# Shaping a minibinder against a Trypanosoma DUF1935 protein

The target is a DUF1935 domain-containing protein from Trypanosoma. Its binding site consists of strands and adjoining loops that present backbone groups, hydrophobic side chains and scattered charges. None of these binders has been made or tested; all structures and binding effects are predictions.

Target sequence: MGGGASSTSCDDPTTTSRIKYRNGYPKVLGDEVIGCFSTVDETGEVMAPPGLLYRIVDRSKRQWTFYNDAKEYNMVITGYFGPLNIIKALGKAKMWREMPSGLLIVELVVEPLRTEPYLEGVVTDGFDLRFRALPT

Starting binder, 68 residues: GVINFTITVEIEGVTLRFKNENGVLTASSDNPKTPIRMEEDEEYVNVYVRLPSGRRFLFPFSRREILQ

Backbone model:
């Protein structure tokens, strides 16, 4: 199975367009959609949408966006990015530099069924992500 | 190159940690009643977790991000 979102593969439908969301849909499509986590039944198959939280990557815009497909959780995303990354927070996301480590911290809260831009830039130095699913 | 990372998920009072260290992905839970199972395919390492509540979760990790 191809890794890109491009339709240039002979028989591949775009992987992004095959995602069936459980409750809503993201406001952006991006080049790649990464299910951050989801509830699944024992099959976890394509026709039963697997995700609660999605990270949507748009390579041409160098942007990450999060989509919360859950009705029951506010999703708090905290990213810890290496100090050499050249990034900026987008939209409602807040960014600051933690001292003395120099890490860039980007935090965003995504309410149920919301699509929120997160960051723009080039992420080449490692990162850690923390997801908190808080009941509404 | 291999990118080291940690993903931490807090849900239903359980904290799950997923670490990629030198291309080796490990998964753990702060609750001993959380069975964890890992499966790989061409694009992903898929980690399945069953919480004490009975709810099942999937945490997919891209092989592109884990391995070079």

The binder's first strand pairs with target Leu129, Phe131 and Ala133, while its sixth runs alongside the target loop around Phe37. Each mutant is built on the current lead, initially the starting binder. Substitutions are always in the binder.

## 1. Ile7 and Thr8

Serine in place of Ile7, with valine in place of Thr8, is computed to be strongly negative for binding. In the lead, Ile7 rests against target Leu129 and Phe131, and Thr8 pairs with their backbones. The mutant cannot be placed reliably on the target. Lost hydrophobic packing is a plausible cause, though either substitution could contribute.

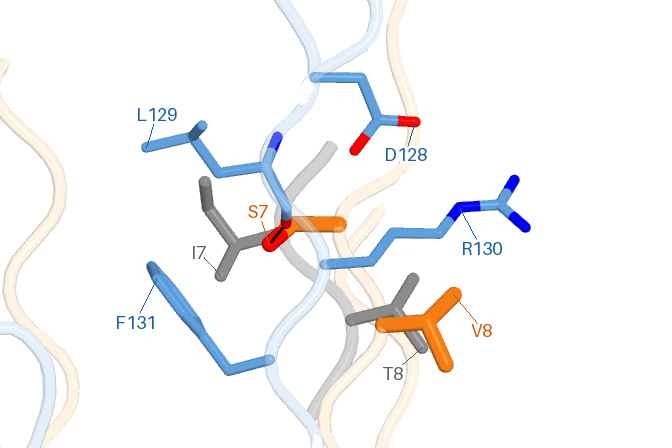
Serine and valine in place of Ile7 and Thr8, with old side chains gray, new ones orange and target Asp128 through Phe131 blue. Here and below, any dashes link polar atoms that lie close in one sampled model; the description keeps to bonds found in a majority of the models.

## 2. Glu10 and Arg64

With isoleucine in place of Glu10 and phenylalanine in place of Arg64, predicted binding deteriorates. Ile10 keeps the backbone pairing but gives up a salt bridge to target Arg130. Phe64 loses the bridge to target Glu32 and finds no lasting partner. Removing both charge pairs may explain the decline.

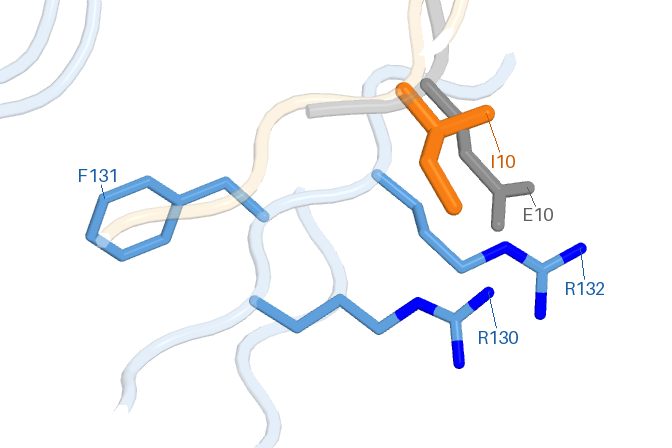
Isoleucine in place of Glu10, beside target Arg130, Phe131 and Arg132.

## 3. Leu58

Histidine in place of Leu58 retains the lead's modelled affinity. Both residues hydrogen-bond to target Ser38 through the backbone, which needs no particular side chain. The lead keeps leucine.

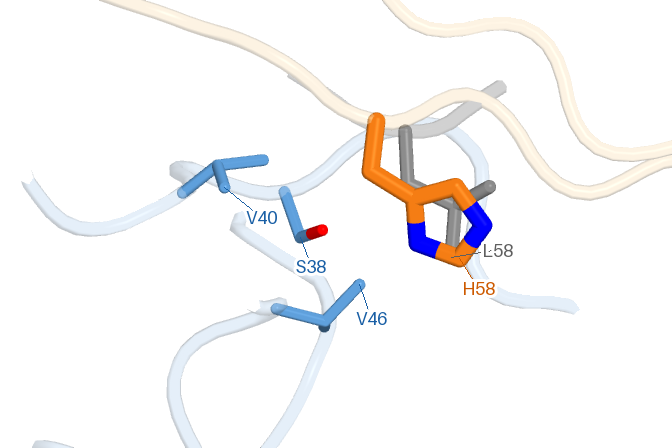
Histidine in place of Leu58, near target Ser38, Val40 and Val46.

## 4. Glu43 and Arg56

Once arginine is in place of Glu43 and isoleucine in place of Arg56, expected affinity is essentially unchanged. Arg43 only grazes target Cys10, while Ile56 adds packing to an existing backbone bond with target Val40. The binder shifts, gaining some contacts and shedding others. Neither substitution is kept.

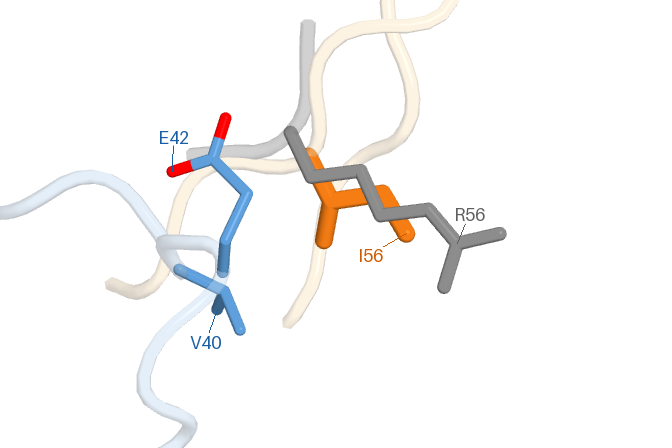
Isoleucine in place of Arg56, near target Val40 and Glu42.

## 5. Leu58

As for phenylalanine in place of Leu58, predicted binding is unaffected. The ring reaches target Val46 and Pro50, but binder Phe57 and Pro60 lose packing against the target loop, perhaps cancelling the gain. The starting binder remains the lead.

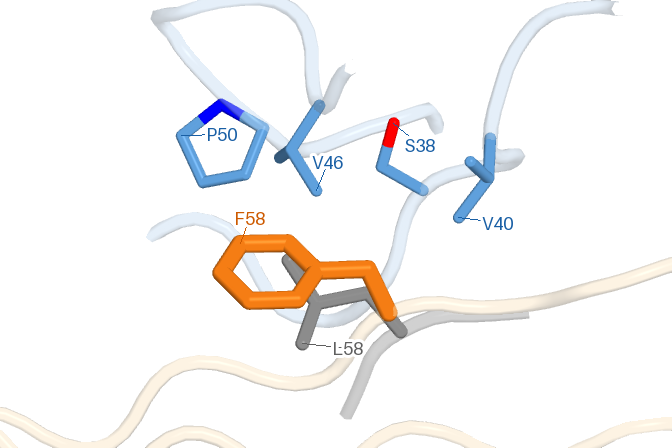
Phenylalanine in place of Leu58, near target Ser38, Val46 and Pro50.

## 6. Pro60

If isoleucine is put in place of Pro60, binding is predicted to be better. Proline lies against target Gly35 but has no backbone NH to donate. Isoleucine forms a backbone hydrogen bond with that glycine and packs against target Cys36, probably securing the sixth strand. The gain comes even though binder Glu10 loses its salt bridge. This mutant becomes the current lead.

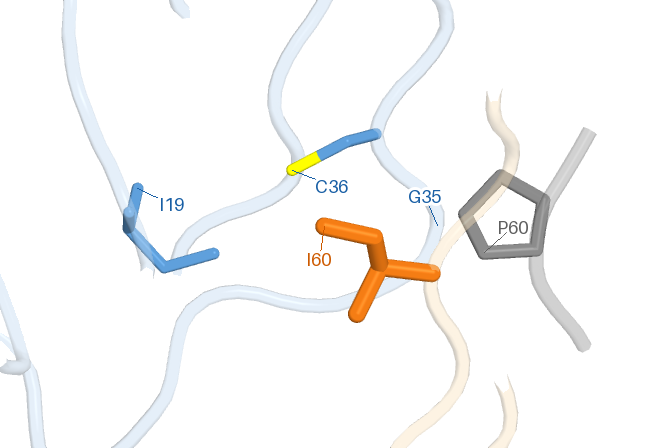
Isoleucine in place of Pro60, near target Ile19, Gly35 and Cys36.

## 7. Arg56 and Glu65

Serine in place of Arg56, with tyrosine in place of Glu65, is computed to be negative for binding. Ser56 loses a hydrogen bond to the backbone of target Glu42. In the binder's helix, Tyr65 still touches target Ile34 but cannot form glutamate's salt bridge to target Arg55. Either loss could matter.

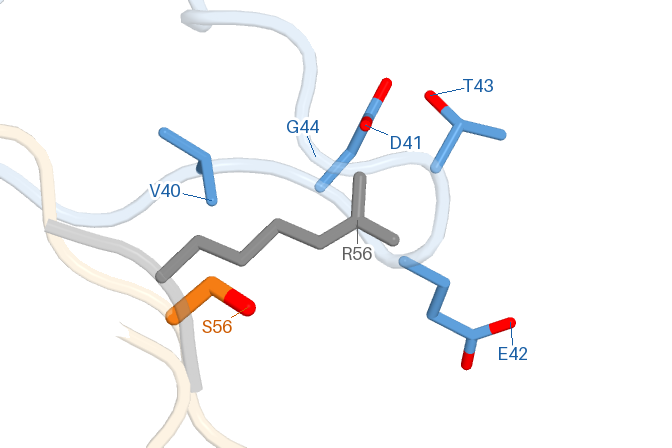
Serine in place of Arg56, beside target Val40 through Gly44.

## 8. Ile60 and Glu65

With alanine in place of Ile60 and glutamine in place of Glu65, modelled binding holds steady. Ala60 loses contact with target Cys36 yet keeps the backbone bond to target Gly35, suggesting that this bond matters more than bulk. Gln65 replaces the salt bridge to target Arg55 with a hydrogen bond. The lead is unchanged.

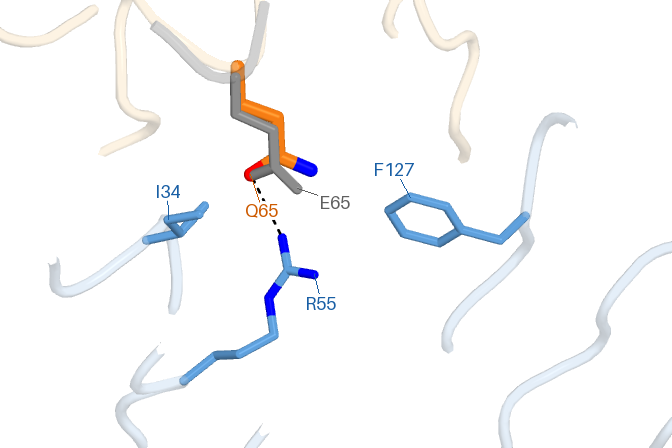
Glutamine in place of Glu65, near target Ile34, Arg55 and Phe127.

## 9. Phe59 and Glu65

Tyrosine in place of Phe59, with leucine in place of Glu65, diminishes predicted affinity. Tyr59 stays against target Phe37 and picks up target Cys36, which binder Ile60 releases. Leu65 offers target Arg55 no polar partner, a possible cost shared with the earlier Tyr65.

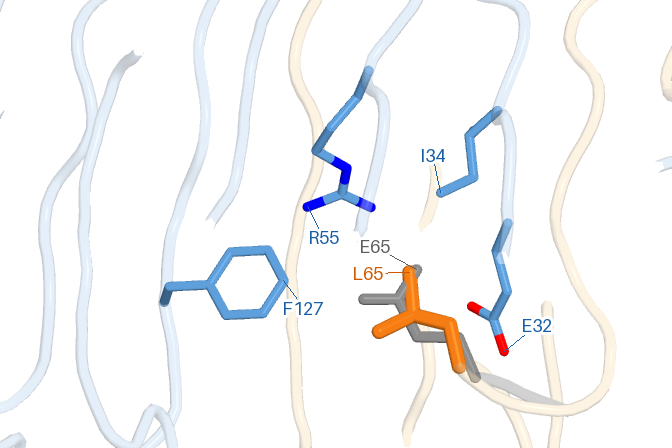
Leucine in place of Glu65, near target Glu32, Ile34 and Arg55.

## 10. Phe5 and Glu65

Once leucine is in place of Phe5 and aspartate in place of Glu65, expected affinity is lower. Leu5 still meets target Phe127, though without an aromatic ring. The shorter Asp65 forms salt bridges with target Arg55 and Arg59, but leaves target Ile34 and approaches the negatively charged target Glu32. Poorer packing and repulsion may outweigh the bridges.

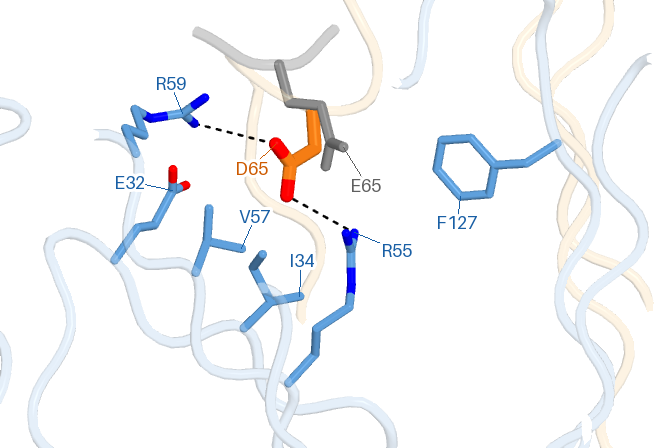
Aspartate in place of Glu65, near target Glu32, Ile34, Arg55 and Arg59.

## 11. Arg56 and Phe59

For serine in place of Arg56 and tryptophan in place of Phe59, computed binding is unaffected. Ser56 again loses the bond to target Glu42, while Trp59 spreads beyond target Phe37 to Gly35, Cys36 and Phe131. Either serine costs little or the larger ring compensates. Neither is carried forward.

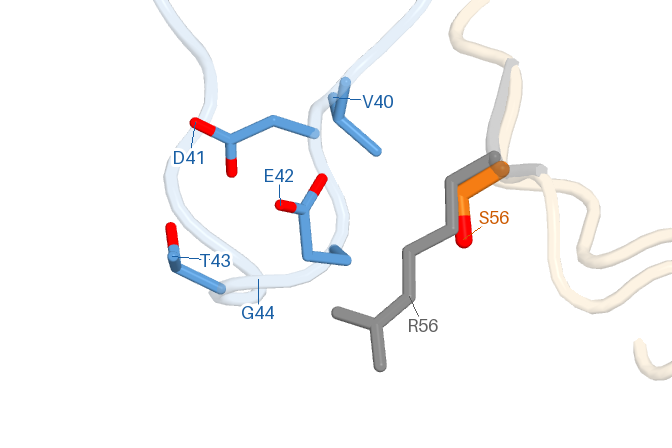
Serine in place of Arg56, near target Val40, Asp41 and Glu42.

## 12. Glu10 and Arg56

If lysines are put in place of Glu10 and Arg56, binding is predicted to be poorer. Lys10 loses packing against target Arg132 and brings positive charge to an arginine-bearing strand. Lys56 gains a salt bridge to target Glu42 but abandons its backbone bond and packing with target Val40. The new bridge apparently cannot cover the losses.

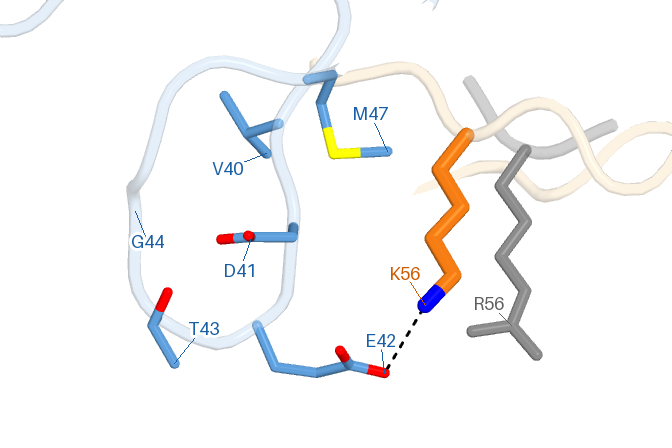
Lysine in place of Arg56, near target Val40, Glu42 and Met47.

## 13. Phe5 and Ser62

Lysine in place of Phe5, with aspartate in place of Ser62, is computed to be severely negative for binding. In the lead, Phe5 meets target Phe127 and Ser62 hydrogen-bonds to target Glu32. No dependable bound structure emerges for the mutant, so lost aromatic packing and repulsion between acids remain conjectures.

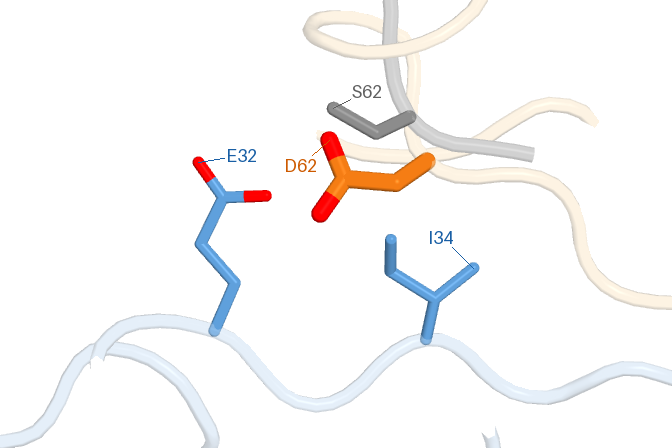
Aspartate in place of Ser62, near target Glu32 and Ile34.

## 14. Val9 and Tyr48

With phenylalanines in place of Val9 and Tyr48, predicted binding improves greatly. Val9 touches only target Phe37, whereas Phe9 reaches target Leu52, Met75, Phe131 and Ala133. Phe48 loses tyrosine's contact with target Val46. Filling the hydrophobic patch from position 9 is the likelier explanation, although neither substitution is tried alone. Both enter the current lead.

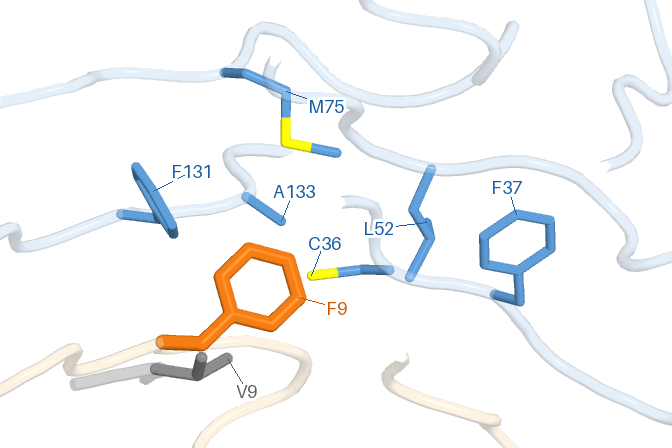
Phenylalanine in place of Val9, among target Phe37, Leu52, Met75 and Phe131.

## 15. Glu65

Arginine in place of Glu65 diminishes modelled affinity. It preserves packing against target Ile34 and gains a salt bridge to target Glu32, but sits close to target Arg55 and Arg59. Repulsion from these arginines probably dominates.

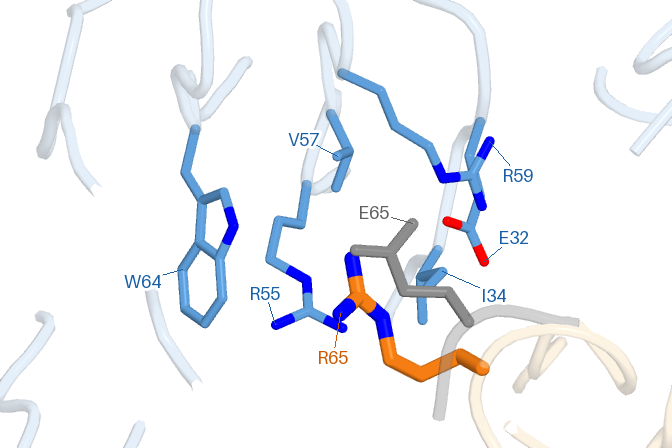
Arginine in place of Glu65, near target Glu32, Ile34, Arg55 and Arg59.

## 16. Thr6 and Arg64

Once asparagine is in place of Thr6 and serine in place of Arg64, expected affinity is higher. Asn6 reproduces threonine's backbone bonds to target Phe127 and Leu129. Ser64 makes only glancing contact and removes a positive charge near target Arg59, while binder Glu10 regains its bridge to target Arg130. Better charge matching may explain the pair's gain. This mutant becomes the current lead.

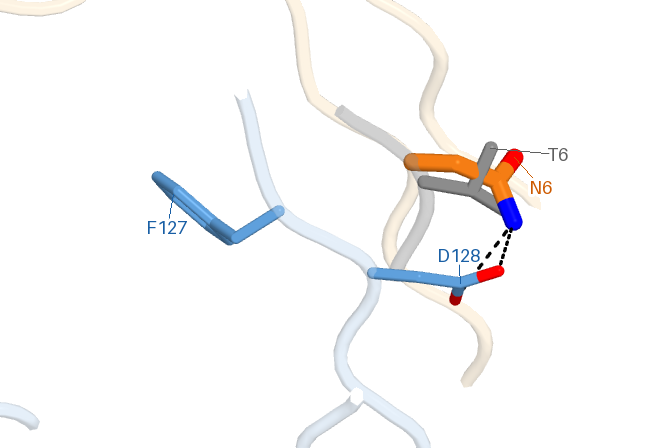
Asparagine in place of Thr6, beside target Phe127 and Asp128.

## 17. Arg37 and Tyr44

With glutamate in place of Arg37 and phenylalanine in place of Tyr44, computed binding suffers. Binder position 37 has no persistent target contact in either form, and both rings at position 44 lie against target Arg18. The contacts do not explain this result.

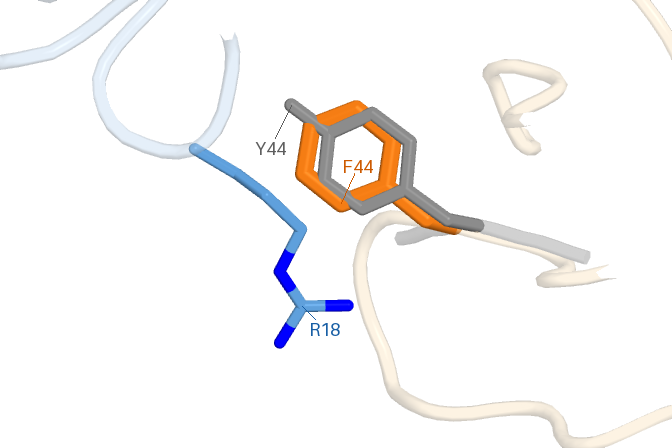
Phenylalanine in place of Tyr44, beside target Arg18.

## 18. Leu58

If histidine is put in place of Leu58 in this lead, binding is predicted to be poorer. The residue's backbone bond moves from target Phe37 to Ser38. The same substitution is neutral in the starting binder, where that bond already goes to Ser38, so its cost may depend on how the strand is seated.

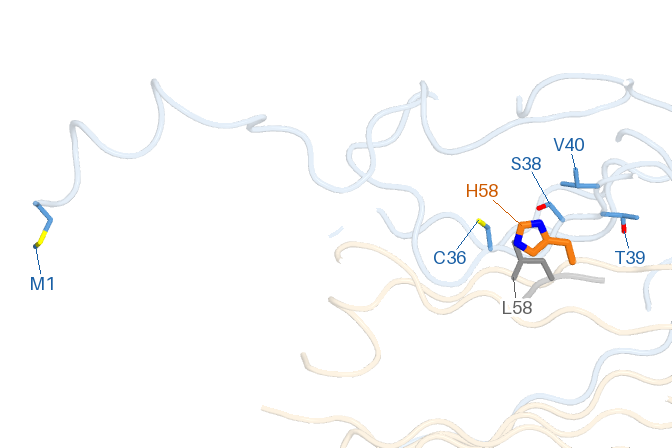
Histidine in place of Leu58, near target Cys36, Ser38 and Val40.

## What the target wants

The best design is mutant 16, predicted to bind far better than the start. It carries asparagine in place of Thr6, phenylalanines in place of Val9 and Tyr48, isoleucine in place of Pro60 and serine in place of Arg64.

Final binder: GVINFNITFEIEGVTLRFKNENGVLTASSDNPKTPIRMEEDEEYVNVFVRLPSGRRFLFIFSRSEILQ

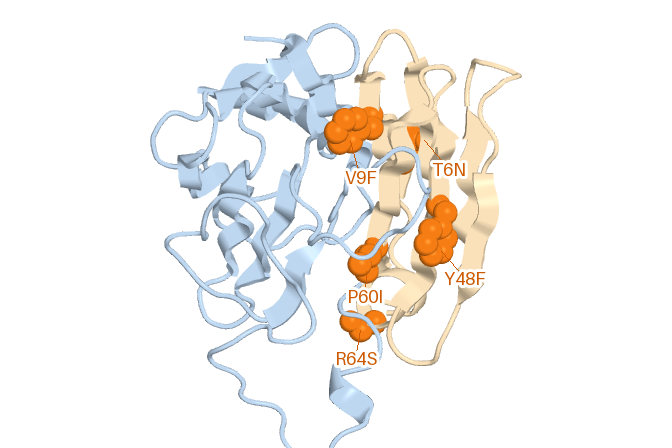
The final complex, with the target pale blue, the binder pale orange and side chains that differ from the start as orange spheres.

The predictions favor backbone pairing along the binder's first and sixth strands, including a residue at position 60 that, unlike proline, can donate a backbone hydrogen bond. They also favor a hydrophobic face: binder Phe5 against target Phe127, Ile7 against target Leu129 and Phe131, and aromatic rings at 57 and 59 against target Phe37. A large ring appears to suit binder position 9, which in the final model meets target Phe37, Leu53, Met75 and Phe131.

Around this face, the favored binder has glutamate at 10 near target Arg130, small polar residues at 62 and 64, and glutamate or glutamine at 65 facing target Arg55. The predictions argue against arginine at 65 and, in the final setting, histidine at 58. Less certainly, because the evidence comes from paired substitutions, they discourage polar residues at 5 and 7, lysine at 10, an acid at 62 and hydrophobic residues at 65.